# Editing a minibinder against dUTP diphosphatase

Target, dUTP diphosphatase: MTNTLQVKLLSENARMPERNHKTDAGYDIFSAETVVLEPQEKAVIKTDVAVSIPEGYVGLLTSRSGVSSKTHLVIETGKIDAGYHGNLGINIKNDNETLESEYISNFGRSPSGIDGQYALLPVTDKILCMNGSYVINKGDKLAQLVIVPIWTPELKQVEEFESVSERGAKGFGSSGV

Starting binder, 64 residues: MEFEKNGVKYRADVEKIADYPEGAIYDIIASRADEPDLALIFADEISEDQVEDRAEEAVDLVAR

A model of the two together, with the target as the first chain:
């Protein structure tokens, strides 16, 4: 195995995944499109990036703290199988509820960016949305790809385990809850 | 309208876009005075006497 990952950029809107620091676990993944998500809306955001994950590994396309800590945008982690060469899509939801404030009308307003701040947009675009909407712009650093070795042994059905564990058949936690 | 917050000048351009017997809908376009092309926009259904207060609220959001 080489110490490289093959990456295809599938359009001019794609941006090459990158890491800012050598100790970072993941590669930054960018949106290839501009999408507005109103409260409770879901989307699969195009990246226009494809990767060739080698056998023995999985790609985890997941959230980054820079977005998840500042917004109500929720990314469901995608598992990218070895040999999948398709366009990577970011599965995302605006988990916000419609918020009402005695100081802010529900009629329409500028959306927030992925940094959680109201987006200052060109006046000519005049994007007005429901309160609690987000705009994801083309080129936004929306997600990350983490590549992890995996263990995929054969499964052996048994009636009894060969050793006894301290945890036993207890569910979640030692209290059984 | 013009506002100053912490030594920085802001503007809010207000336009009535619809009129009703009981109020109106206003576009409130708030920006830094030196960057008027980048703005925060609200379309609010309010009375005329609420316009200045709502415009200042929009400027406060730009100033954050």

The site lay between S105 and L128 of the target, taking in the short strand F107–R109 and the loop residues beyond it. The binder met it mainly with strand 4, with support from strand 3 and helix 1. Below, all residues numbered above 100 belong to the target and the rest to the binder.

No experiments underlie this account: structures and binding outcomes alike were computed. Each variant was built from, and compared with, the baseline, meaning the best design at that point.

## 1. D37Y+A39I+A43N+E45L

D37 and A39 formed backbone hydrogen bonds with V123 and L121, respectively. A43 bonded likewise to G108 and rested against F107, while E45 grazed S105.

These edits were predicted to weaken binding. The variant could not be placed reliably on the target. Enlarging both alanines may have crowded the backbone pairing, but no edit was isolated.

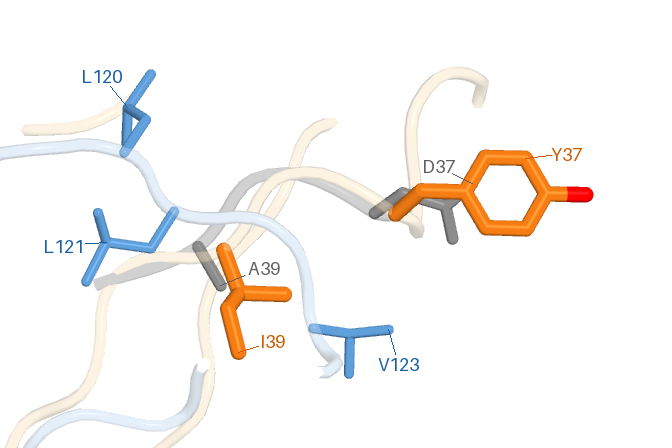
Binder edits A39I and D37Y, with old side chains in gray, new ones in orange, and target L120, L121 and V123 in blue. The close-ups each come from a single predicted structure, whose polar contacts are dashed; the text counts only contacts that most of the models share.

## 2. L40W

L40, in strand 4, lay against Y118 and L120.

The L40W variant showed greatly reduced predicted binding. Its position on the target was uncertain. The indole was probably too bulky for the space that leucine filled.

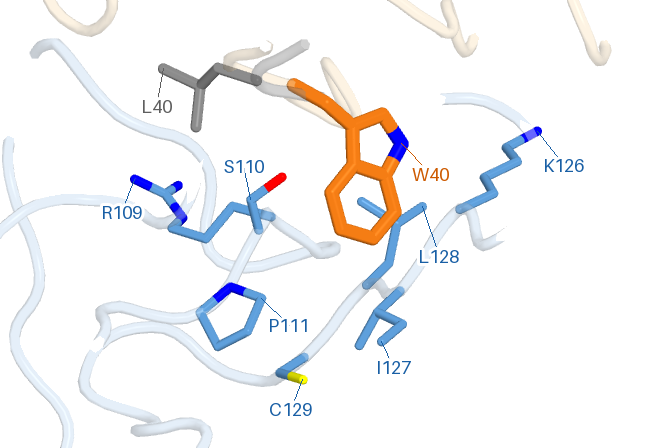
L40W superposed on the baseline pose, with target R109, S110 and K126–C129.

## 3. I25L+D37L+L38N+A39V

I25, in strand 3, touched F107, and L38 touched L121 and P122. D37 and A39 supplied backbone hydrogen bonds on either side of L38.

As a result of these edits, predicted affinity fell. No dependable complex emerged. Polar asparagine would be a poor partner for leucine and proline, though the other edits may have contributed.

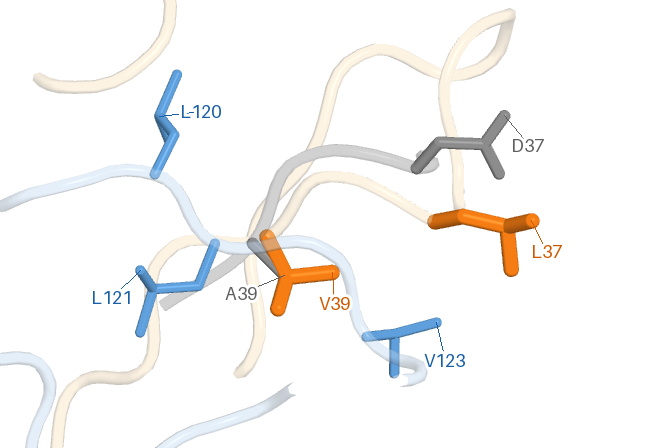
A39V and D37L near target L120, L121 and V123.

## 4. L38N+D44F+R54I+E57A

L38 covered L121 and P122. D44 brushed S105 and R109. In helix 1, R54 just reached S105, and E57 had no lasting target contact.

The combination weakened binding in the prediction. The binding arrangement was unresolved. L38N removed the most substantial of these contacts, making it a plausible but unconfirmed cause.

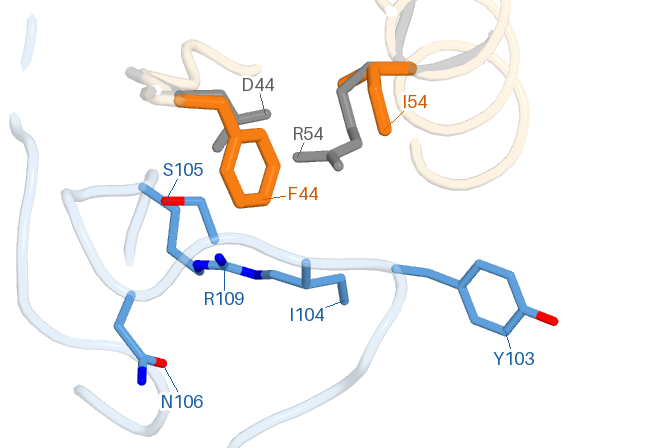
D44F and R54I overlaid on the baseline pose, with target Y103–N106 and R109.

## 5. L38A+A39E+E57P+L61F

L38 and A39 held the L121–P122 segment. In helix 1, L61 leaned on Y118, while E57 made no regular contact.

This variant showed much poorer computed binding. It had no trustworthy placement. Alanine offered less nonpolar surface, glutamate brought charge to a hydrophobic segment, and proline could have broken the helix, but these effects could not be separated.

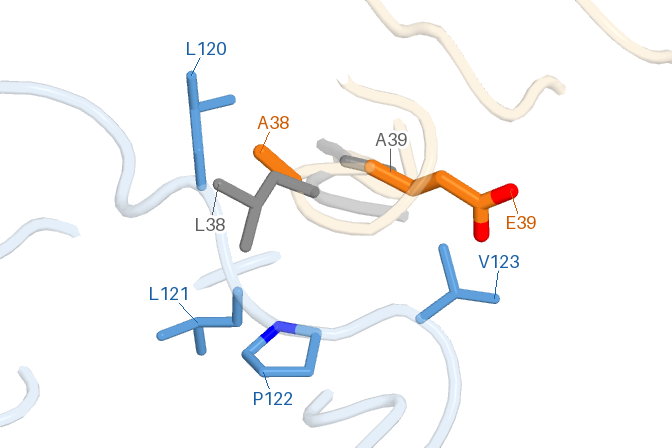
A39E and L38A superposed on the baseline pose, beside target L120–V123.

## 6. D27Y+P36L+I41R+L61V

D27 formed a salt bridge with K126, loop residue P36 skimmed V123, and L61 touched Y118. I41 hydrogen-bonded to S110 through its backbone and sat against K126 and L128.

With these edits, modelled affinity declined. The model did not settle on a pose. Adding arginine near K126 while removing a negative charge may have caused repulsion.

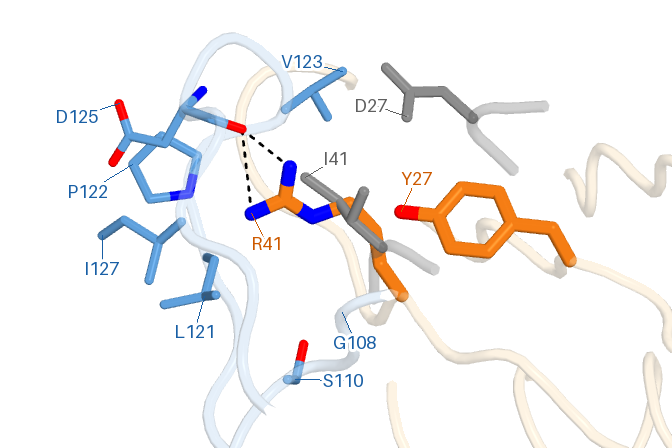
I41R and D27Y with target G108, S110, L121–V123, D125 and I127.

## 7. L40E+A43V+D44P+E57D

L40 contacted Y118 and L120, and A43 contacted F107 and G108. D44 met the target only lightly, and E57 not consistently.

This set was predicted to weaken binding severely. The complex was poorly defined. A charge in the hydrophobic patch and a proline in the pairing strand were both credible causes.

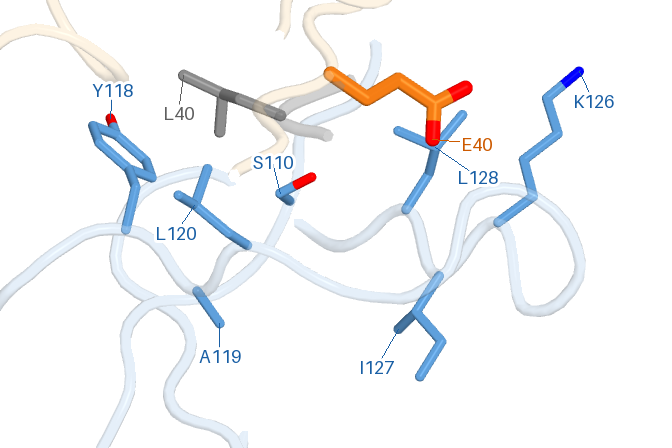
L40E overlaid on the baseline pose, with target S110, Y118–L120 and K126–L128.

## 8. I41L

I41 lay against K126 and L128, its backbone bonded to S110.

The I41L variant showed essentially unchanged predicted binding and was not kept. Leucine reproduced all these contacts, suggesting that branching mattered little between side chains of this size.

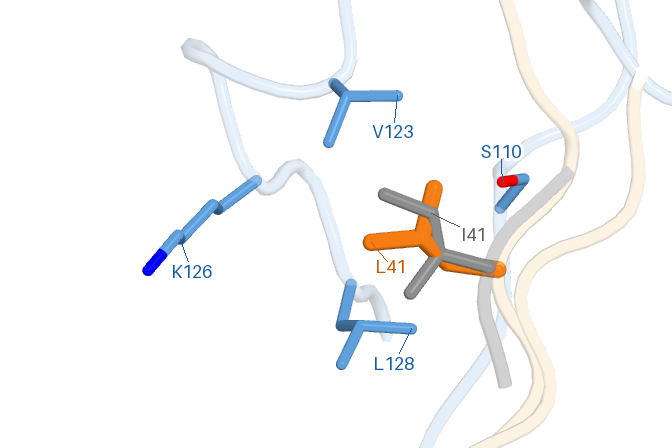
I41L among target S110, V123, K126 and L128.

## 9. I29M+F42M

I29, in strand 3, only grazed V123. F42 rested against R109.

Under these edits, computed affinity neither rose nor fell appreciably, and the baseline stayed. M29 made fuller contact with V123, and M42 still met R109. Elsewhere, E15 formed a salt bridge with K126 and L38 reached L120. The added contacts brought no evident benefit.

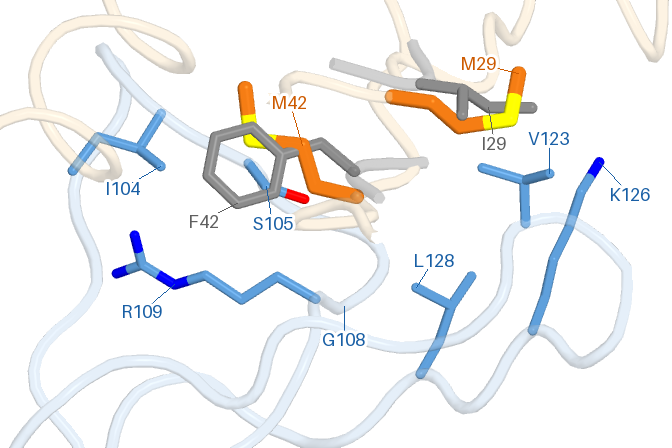
F42M and I29M with target G108, R109, V123, K126 and L128.

## 10. A39Y

A39 paired with L121 through the backbone.

A39Y was predicted to weaken binding. No reliable pose was found. Together with the earlier isoleucine, valine and glutamate variants, this single edit suggested that close strand pairing left little room for a larger side chain.

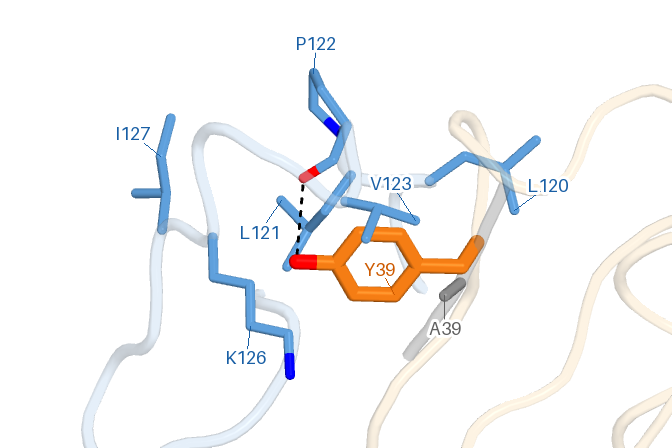
A39Y beside target L120–V123, K126 and I127.

## 11. D27M

D27, in strand 3, formed the salt bridge with K126.

The D27M variant showed improved predicted binding and became the baseline. The salt bridge was gone, and M27 only brushed L128. However, A39 now touched V123, A43 touched L128, and R64 hydrogen-bonded to Q117. The gain may have come from a small resettling of the interface, since methionine's own contact explained little.

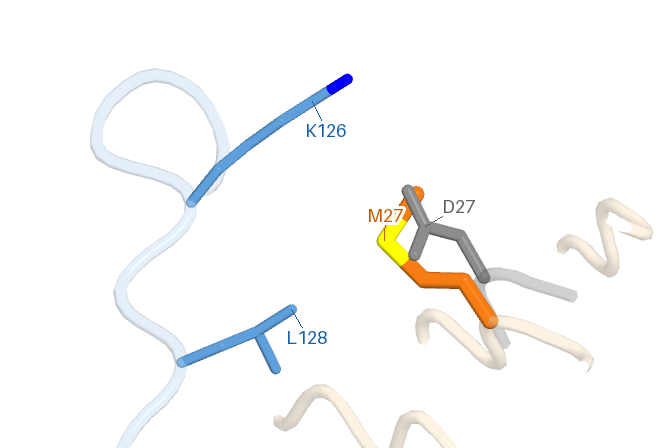
D27M near target K126 and L128.

## 12. I41W+E45H

I41 touched K126 and L128 and bonded to S110. E45, farther along strand 4, made only glancing contact with S105.

As a result of I41W+E45H, predicted affinity rose, and both edits were carried forward. W41 spread across R109, S110, L121, K126 and I127. It kept the backbone bonds to S110 and added hydrogen bonds to S110 and the I127 backbone. H45 paired with the S105 backbone and lay against S105 and F107. M27 settled against L128 and L40 against L120, while A39 lost V123.

Tryptophan's broad ring and NH donor seemed to suit this partly polar pocket, and H45 extended the strand pairing. Neither edit could be credited alone.

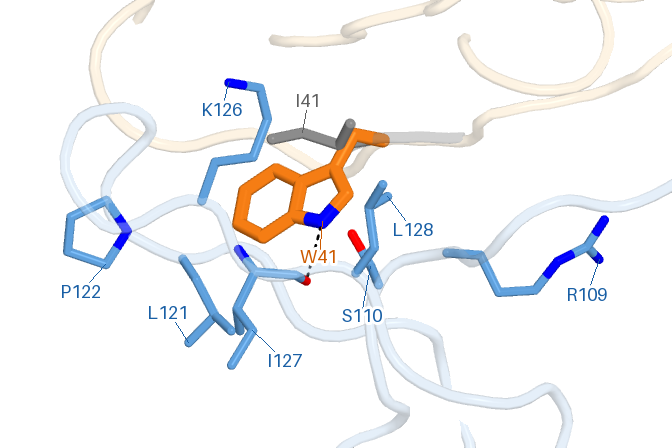
I41W among target R109, S110, L121, P122 and K126–L128.

## 13. D44P

In the new baseline, D44 formed a salt bridge with R109.

D44P sharply weakened binding in the model. P44 only skimmed S105 and N106. W41 lost a hydrogen bond to S110, and H45 no longer rested on S105 or F107. Proline lacks a backbone NH and restricts backbone angles, so these neighboring losses suggested a distorted strand.

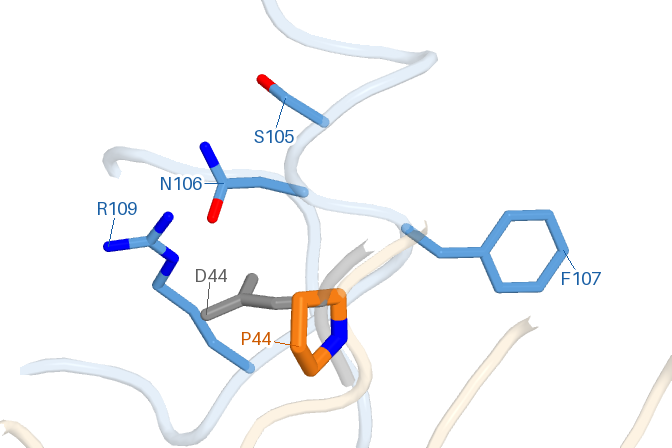
D44P beside target S105, N106, F107 and R109.

## 14. K9I+M27D+I29T+A58L

M27 now lay against K126 and L128, and I29 against K126. Neither K9, in strand 2, nor A58, in helix 1, had a persistent target contact.

This variant showed stronger predicted binding and became the baseline. D27 restored the salt bridge with K126, and T29 hydrogen-bonded to the same lysine. I9 and L58 made no lasting target contact. I17 gained F107 and L40 gained A119, while the Y20–F107, W41–I127 and H45–S105 nonpolar contacts lapsed.

Paired polar partners may have suited K126, or I9 and L58 may have steadied the fold. Since removing D27 had helped earlier, its value probably depended on its surroundings.

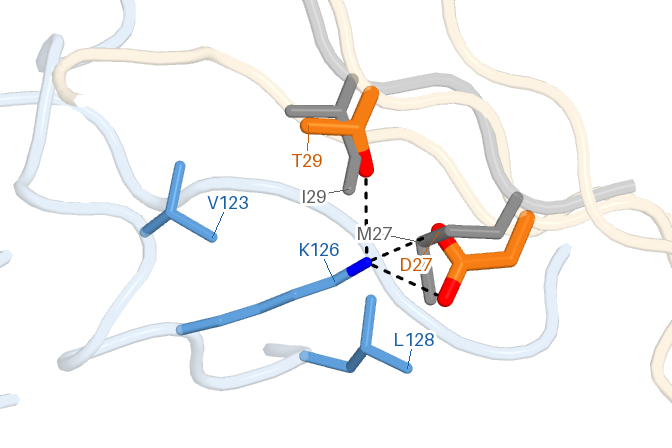
M27D and I29T near target V123, K126 and L128.

## 15. I25L+W41L+F42L+R64M

I25 touched F107, and W41 filled the pocket around S110. F42 lay against R109 and Y118, and the terminal R64 hydrogen-bonded to Q117.

With these edits, predicted affinity dropped steeply. The binder could not be positioned with confidence. Leucine had matched isoleucine at position 41 but probably could not replace tryptophan's reach. Shrinking F42 and removing the R64 donor may have added to the loss.

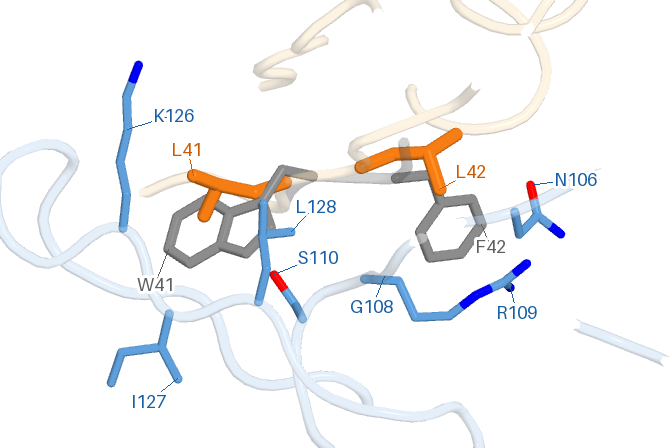
W41L and F42L with target N106, G108–S110 and K126–L128.

## 16. L40F

L40 sat against Y118, A119 and L120.

L40F was predicted to weaken binding greatly. F40 touched the same residues, but F42 lost Y118 and D44 lost its salt bridge. R54 also moved away from the like-charged R109. As with tryptophan here, an aromatic ring was probably too bulky and displaced its neighbors.

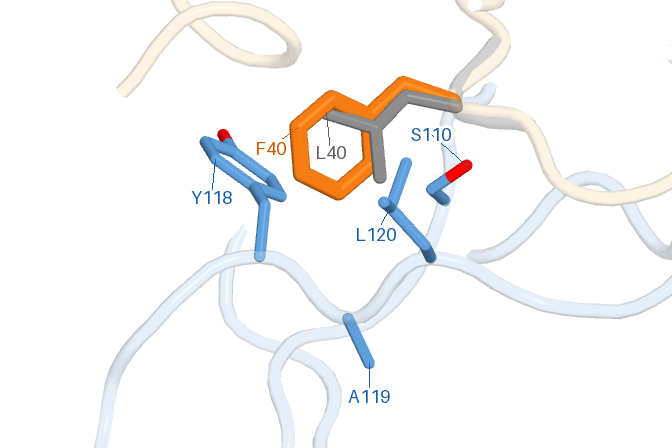
L40F with target S110 and Y118–L120.

## 17. L38I+D44S

L38 contacted L121 and P122, and D44 paired with the charge of R109.

The L38I+D44S variant showed far weaker computed binding. Its pose was uncertain. Isoleucine's branch near the backbone may have fitted poorly, and serine could not form the salt bridge, but their shares were unknown.

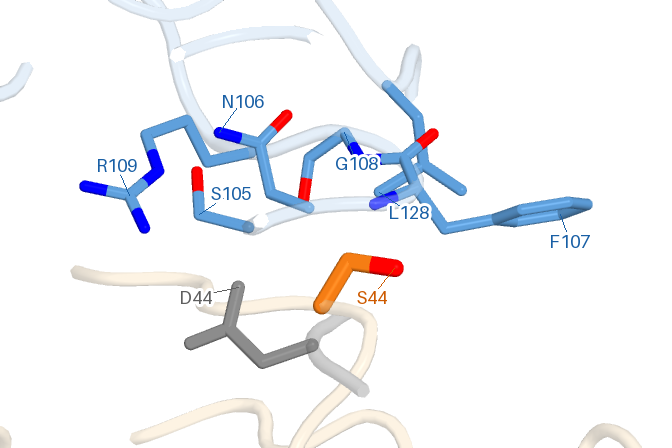
D44S superposed on the baseline pose, with target S105–R109 and L128.

## 18. D37K+D44F

Loop residue D37 bonded to V123 backbone to backbone. D44 formed the R109 salt bridge.

After these edits, predicted affinity was about the same, and the baseline was retained. K37 kept the backbone bond, while F44 had no stable target contact. Y20 regained F107 and W41 regained I127. I17 lost F107, L40 lost A119, and R54 moved away from R109.

The salt bridge thus seemed dispensable in this setting. That pointed toward backbone distortion as the problem with D44P, and cast more suspicion on L38I in the previous variant.

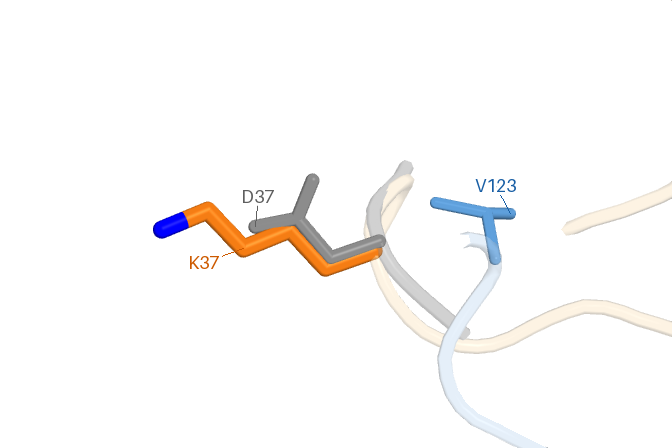
D37K beside target V123.

## Final design

The best design was variant 14, predicted to bind far better than the start, with a confidently modelled interface. Its net edits were K9I+I29T+I41W+E45H+A58L, with D27 restored.

Final sequence: MEFEKNGVIYRADVEKIADYPEGAIYDITASRADEPDLALWFADHISEDQVEDRAEELVDLVAR

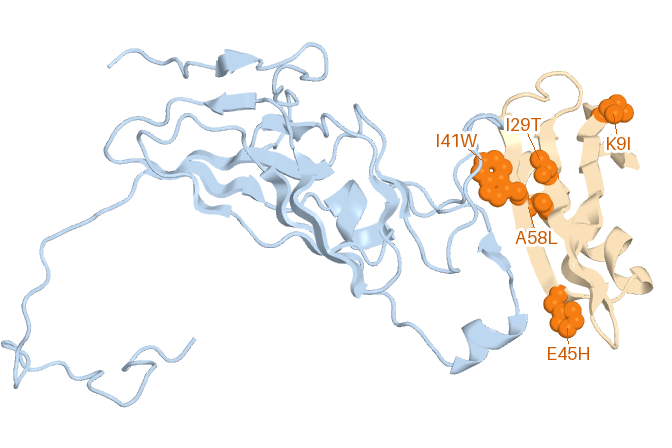
The final complex, with the target pale blue, the binder pale orange, and side chains that differ from the start as orange spheres.

## What the target wants

The predictions favor an unbroken binder strand whose backbone bonds to the target through positions 37, 39, 41, 43 and 45. Along it, they favor small alanine at 39 and leucine at 40, against Y118–L120. They also favor tryptophan at 41, in the pocket around S110, together with histidine at 45. Leucine at 38 and alanine at 43 appear worth keeping, though both were changed only in combinations.

Around that strand, the best model covers F107 with I17 and I25, Y118 with F42 and L61, and L120 with V62, while R64 bonds to Q117. D27 and T29 offer polar partners to K126, although methionine at 27 also did well. Positions 37 and 44 tolerated a joint change of side chains.

The predictions argue against bulk at 39, aromatic rings at 40 and proline at 44, and less firmly against charge at 40 or arginine at 41. Overall, they favor side chains that fill the available space while leaving the backbone pairing intact.